# Mutations in a nanobody directed at an Hpt domain

A helical glutamine, polar among largely hydrophobic neighbours, marked the site addressed by this nanobody on an Hpt domain-containing protein from Chitinibacteraceae. All structures, and the effect of each mutation on binding, were computed rather than measured.

Target sequence: MGVEQDALRPALLDAELASVERALTEVRMQIGMDLRAELLGAFLPLLQETMQRLPVALAAGEAEQAVRYAHKLKGAALQLGAGQLADGCRQIEAAARGGLLDTAAAALPRVLQLGHGLLSRLKSQ

Starting nanobody, numbered sequentially: QVQLVETGGGLVQPGGSLRLSCTASGFTSGILFMTWYRQAPGKQRELVAVITNDGSKTNYTDSVRGRFTISRDNTKNMVYLQMNSLKPEDTAVYYCNVGGGNSWGQGTQVTVSS

The glutamine, target Gln79, initially formed backbone hydrogen bonds with Gly30 and Leu32 in the nanobody's first binding loop, CDR1. CDR2 lay against target Met33, Leu35 and Glu38, while the framework covered target Ile31.

## Phenylalanine 33 to tryptophan and threonine 52 to isoleucine

Mutating phenylalanine 33 to tryptophan and threonine 52 to isoleucine was predicted to improve binding, and both mutations were kept. The larger ring retained target Leu39, reached Val27 and Gln79, and gained a backbone hydrogen bond to the latter. Ile52 added target Leu35 to its Glu38 contact. Greater hydrophobic burial probably helped, although neither mutation could be credited separately.

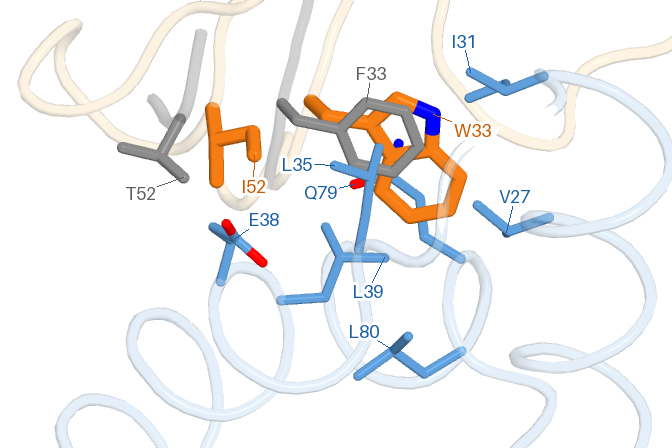
Phenylalanine 33 to tryptophan and threonine 52 to isoleucine (old side chains gray, new orange), with target Val27, Glu38, Leu39 and Gln79 in blue. Here and below, any dashes link polar atoms that lie close in one sampled model; a bond that most other predictions lack is treated as absent in the text.

## Leucine 32 to phenylalanine

Changing leucine 32 to phenylalanine gave a better predicted binder and was carried forward. Leucine had lain among target Ala42, Phe43, Ala76, Gln79 and Leu80; the ring also reached Leu39 and Leu46, apparently filling this hydrophobic pocket more completely. Nearby, nanobody residues 28 to 30 gained contacts with target Lys74 and His71 while giving up a backbone hydrogen bond to Ala76.

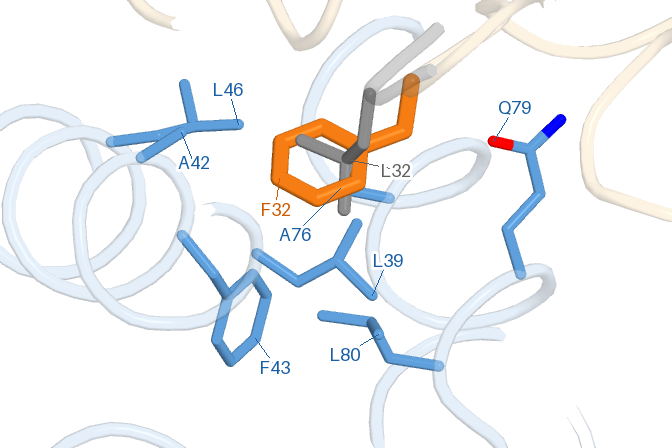
Leucine 32 to phenylalanine, with target Leu39, Phe43 and Leu46.

## Asparagine 53 to leucine

In CDR2, asparagine 53 to leucine was predicted to impair binding. A hydrogen bond to target Lys72 gave way to packing against Ala42, which seemingly did not compensate for the lost polar interaction.

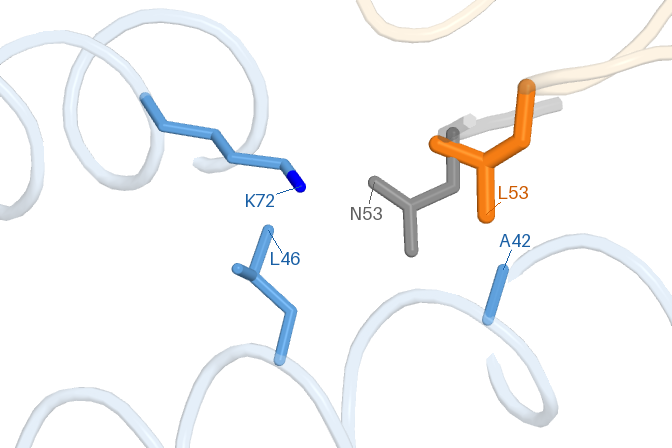
Asparagine 53 to leucine, with target Ala42 and Lys72.

## Glycine 99 to asparagine

Predicted binding was much weaker after mutation of glycine 99 to asparagine in CDR3. Glycine had only grazed target Gln79, whereas asparagine rested against it. Nanobody Phe32 lost its backbone hydrogen bond to that glutamine, and CDR1 lost contacts with target His71 and Lys74, suggesting that the added side chain disturbed the neighbouring loop.

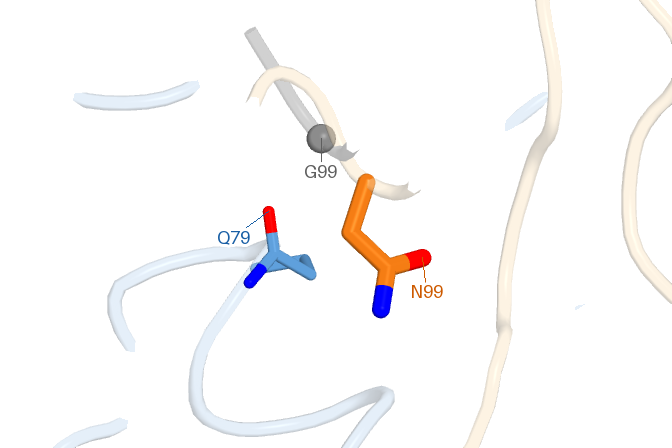
Glycine 99 to asparagine, beside target Gln79.

## Phenylalanine 32 to leucine and isoleucine 52 to valine

Combining phenylalanine 32 to leucine with isoleucine 52 to valine was predicted to destabilize the complex greatly. Leu32 no longer reached target Leu39 or Leu46, and the recently gained CDR1 contacts with His71 and Lys74 disappeared. Val52 exchanged target Leu39 for Ala42. Either smaller side chain could have contributed.

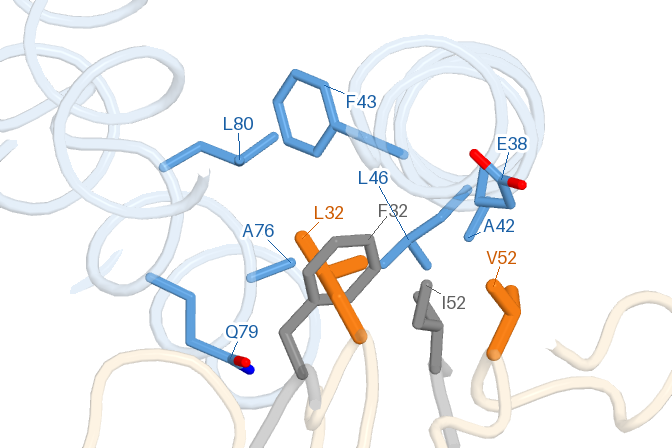
Phenylalanine 32 to leucine and isoleucine 52 to valine, with target Glu38, Ala42 and Leu46.

## Asparagine 53 to proline

The asparagine 53 to proline mutant was a far poorer predicted binder. Proline lost the hydrogen bond to target Lys72 and found no lasting partner. The nanobody shifted, and CDR1 lost contacts with target His71 and Lys74, perhaps because proline constrained the CDR2 backbone.

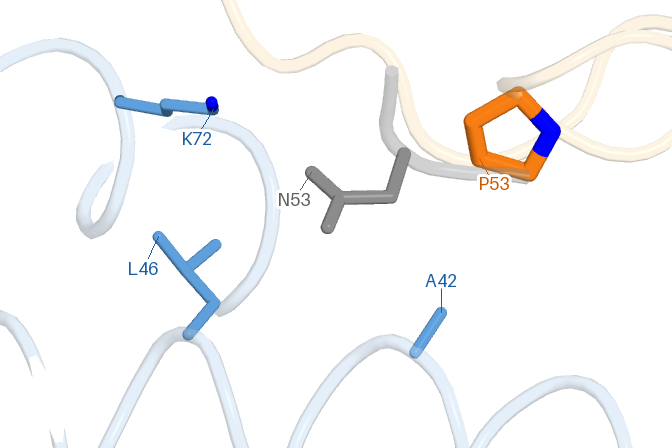
Asparagine 53 to proline, with target Ala42, Leu46 and Lys72.

## Asparagine 53 to aspartate

Mutating asparagine 53 to aspartate was predicted to stabilize the complex, giving the best design so far. The hydrogen bond to target Lys72 became a salt bridge, and nanobody Gly99 gained a backbone hydrogen bond to target Gln79. Aspartate preserved asparagine's shape while adding a complementary charge, a plausible advantage that neither leucine nor proline offered.

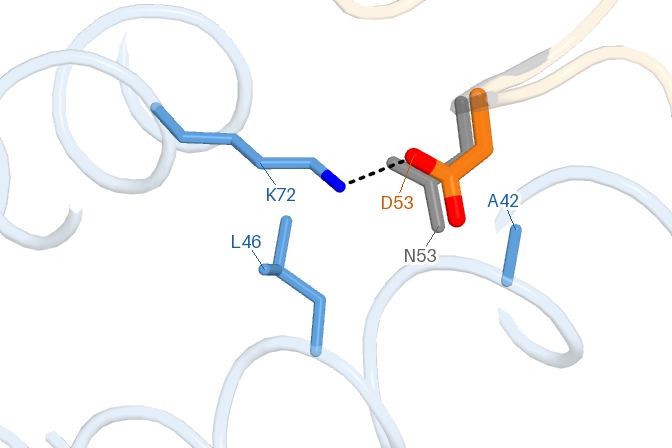
Asparagine 53 to aspartate, beside target Lys72.

## Phenylalanine 32 to isoleucine

Changing phenylalanine 32 to isoleucine weakened predicted binding. The branched side chain touched target Ala42, Gln79 and Leu80 but lost Leu39, Phe43, Leu46 and Ala76. Hydrophobicity without the ring's reach appeared insufficient.

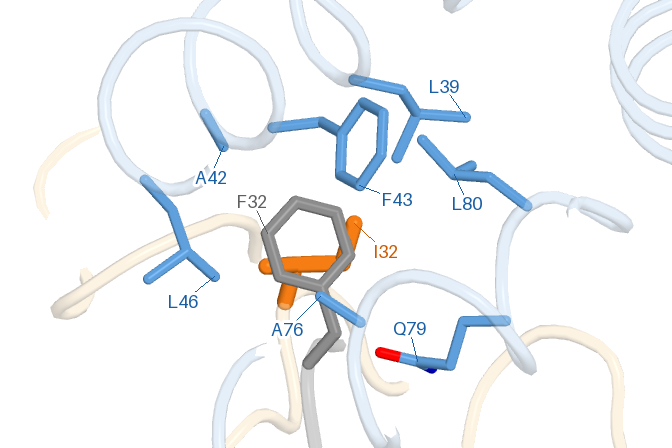
Phenylalanine 32 to isoleucine, with target Phe43, Leu46 and Leu80.

## Isoleucine 52 to phenylalanine

Mutation of isoleucine 52 to phenylalanine was predicted to impair binding severely. The ring kept target Glu38 and Leu39 and added Ala42, while nanobody Lys57 lost its packing against target Glu38. Crowding was possible, but the contacts did not explain so large a penalty.

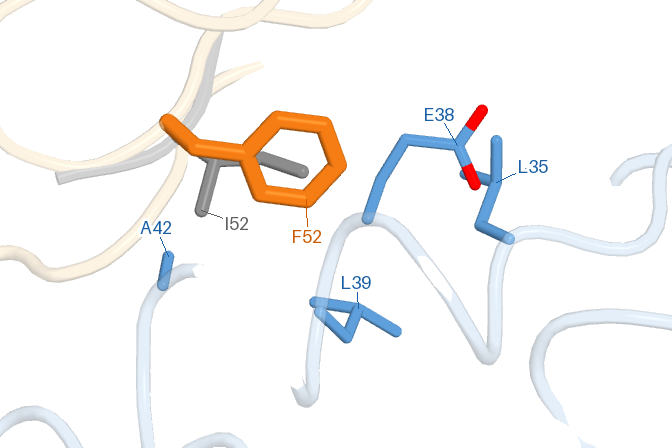
Isoleucine 52 to phenylalanine, with target Glu38, Leu39 and Ala42.

## Phenylalanine 32 to leucine

On its own, phenylalanine 32 to leucine produced a much poorer predicted binder than the best design so far. The side chain again lost target Leu39 and Leu46, and CDR1 withdrew from target Lys74. Removing the ring was thus costly even with nanobody Ile52 intact.

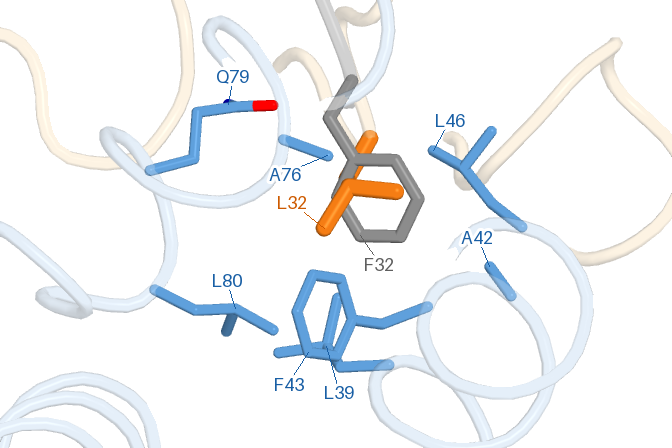
Phenylalanine 32 to leucine, with target Leu39, Phe43 and Leu46.

## Serine 29 to tryptophan and glycine 99 to leucine

Together, serine 29 to tryptophan and glycine 99 to leucine made predicted binding far weaker. Position 29 moved from target Lys74 to Gln79, and Leu99 added target Val27. The nanobody repositioned, and its Phe32 lost target Phe43 and Leu80. Added bulk at either position may have unseated the ring.

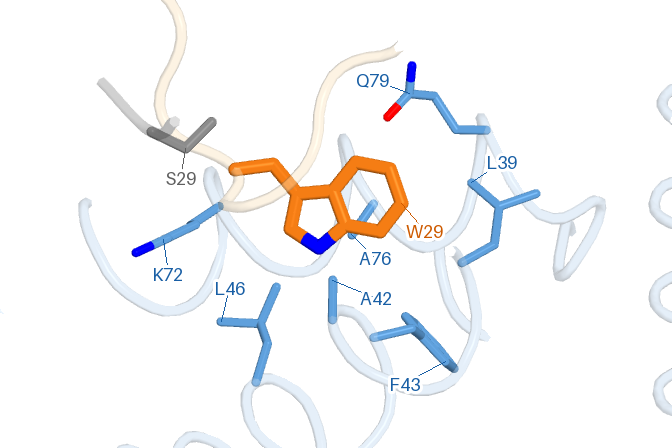
Serine 29 to tryptophan, with the earlier nanobody overlaid on the new pose near target Phe43, Lys72 and Gln79.

## Asparagine 59 to valine

Predicted binding was stronger with asparagine 59 to valine, and this CDR2 mutation was retained. Asparagine had touched target Met33 and hydrogen-bonded to Glu38; valine packed against both and against Leu35. Covering these hydrophobic loop residues apparently outweighed the lost hydrogen bond.

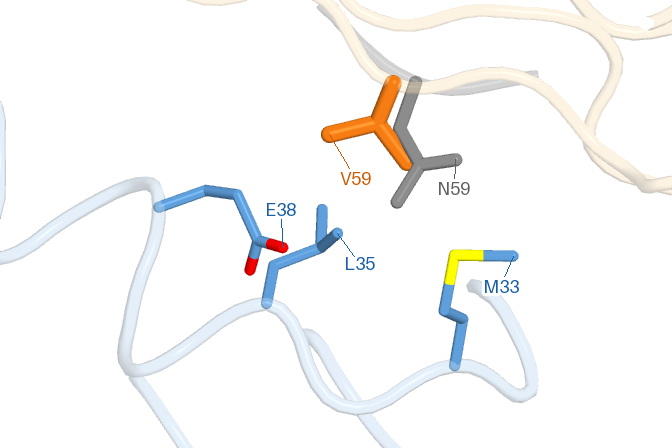
Asparagine 59 to valine, with target Met33, Leu35 and Glu38.

## Phenylalanine 32 to valine

Shortening phenylalanine 32 to valine was predicted to destabilize the complex substantially. Valine kept target Ala76 and the backbone hydrogen bond to Gln79 but lost Ala42, Phe43, Leu46 and Leu80, presumably leaving much of the pocket empty. As with leucine and isoleucine, nanobody Thr28 lost its backbone hydrogen bond to target Lys74, suggesting that the ring also positioned the loop.

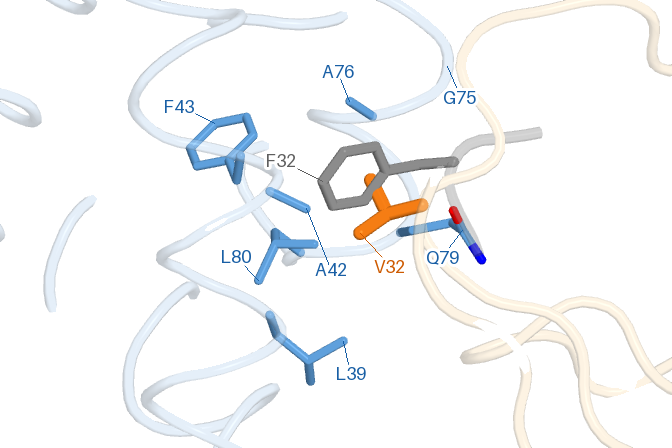
Phenylalanine 32 to valine, with target Phe43, Ala76 and Gln79.

## Threonine 28 to glutamate

Changing threonine 28 to glutamate left predicted binding essentially unchanged, so threonine stayed. The backbone hydrogen bond to target Lys74 persisted and no salt bridge appeared, consistent with a minor role for this side chain.

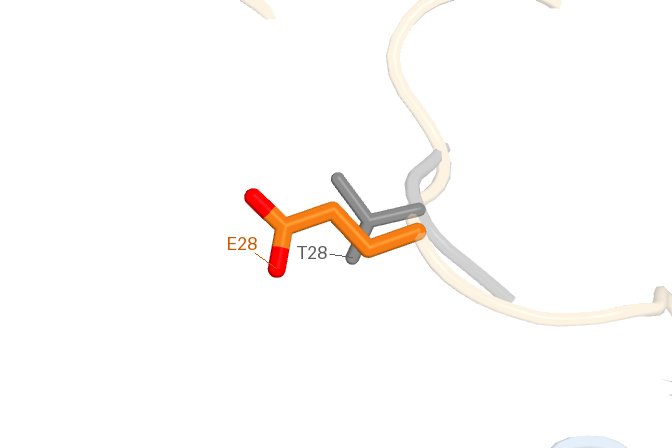
Threonine 28 to glutamate, with no target residue near enough to show.

## Valine 98 to isoleucine

The valine 98 to isoleucine mutant was a comparable predicted binder and was not adopted. Both CDR3 residues merely brushed target Gln79, and the extra carbon found no new partner.

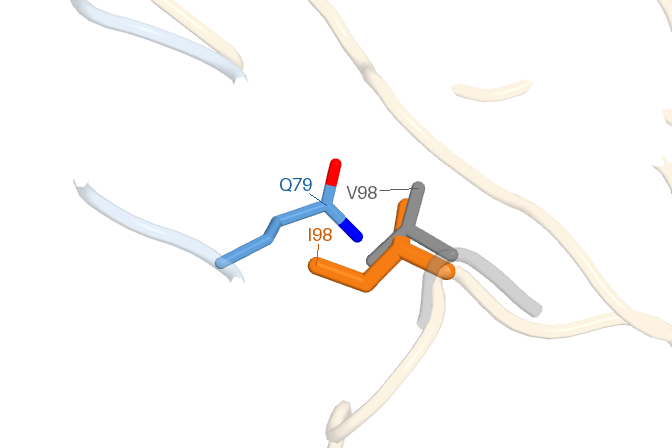
Valine 98 to isoleucine, near target Gln79.

## Tryptophan 33 to phenylalanine

Reverting tryptophan 33 to phenylalanine was predicted to preserve binding, and tryptophan remained. The smaller ring lost target Ile31 and Leu35 but kept Val27, Leu39 and Gln79, including the backbone hydrogen bond. Tryptophan's additional reach therefore seemed dispensable in this background.

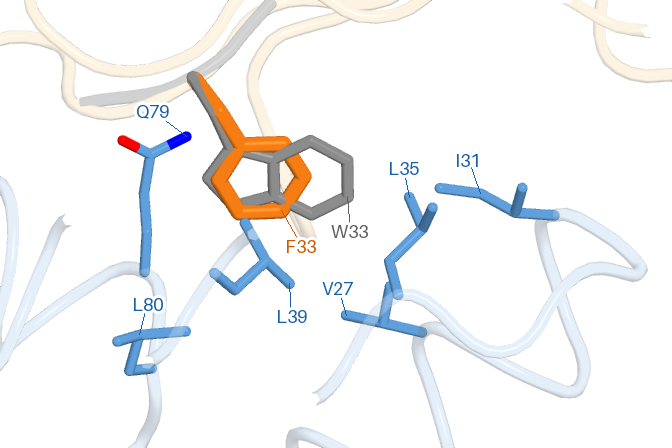
Tryptophan 33 to phenylalanine, with target Val27, Ile31, Leu39 and Gln79.

## The accumulated mutations

The best design overall combined leucine 32 to phenylalanine, phenylalanine 33 to tryptophan, threonine 52 to isoleucine, asparagine 53 to aspartate and asparagine 59 to valine. It was a far better predicted binder than the starting nanobody, with a confidently modelled interface.

Final sequence: QVQLVETGGGLVQPGGSLRLSCTASGFTSGIFWMTWYRQAPGKQRELVAVIIDDGSKTVYTDSVRGRFTISRDNTKNMVYLQMNSLKPEDTAVYYCNVGGGNSWGQGTQVTVSS

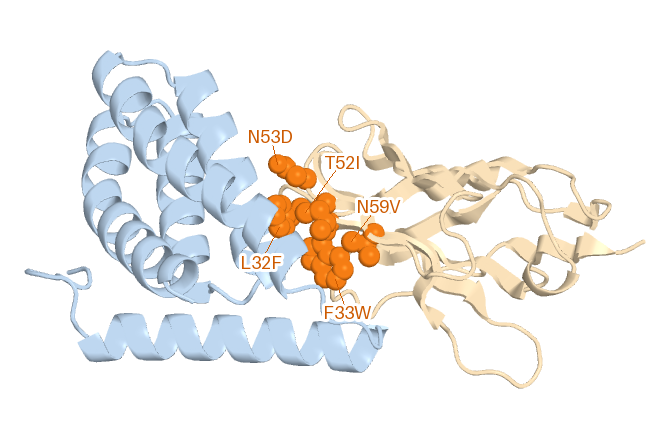
The final complex, with the target pale blue, the nanobody pale orange and mutated side chains as orange spheres.

The predictions favored an interface built on two aromatic nanobody residues: phenylalanine at 32, reaching target Leu46, and tryptophan or phenylalanine at 33, each with a backbone hydrogen bond to target Gln79. In CDR2, they favored a medium-sized aliphatic residue at 52, aspartate at 53 opposite target Lys72, and a small hydrophobic residue at 59 against target Met33 and Leu35. They disfavored aliphatic replacements at 32, phenylalanine at 52, leucine or proline at 53, and the larger residues tried in place of Gly99, whether alone or alongside added bulk at 29.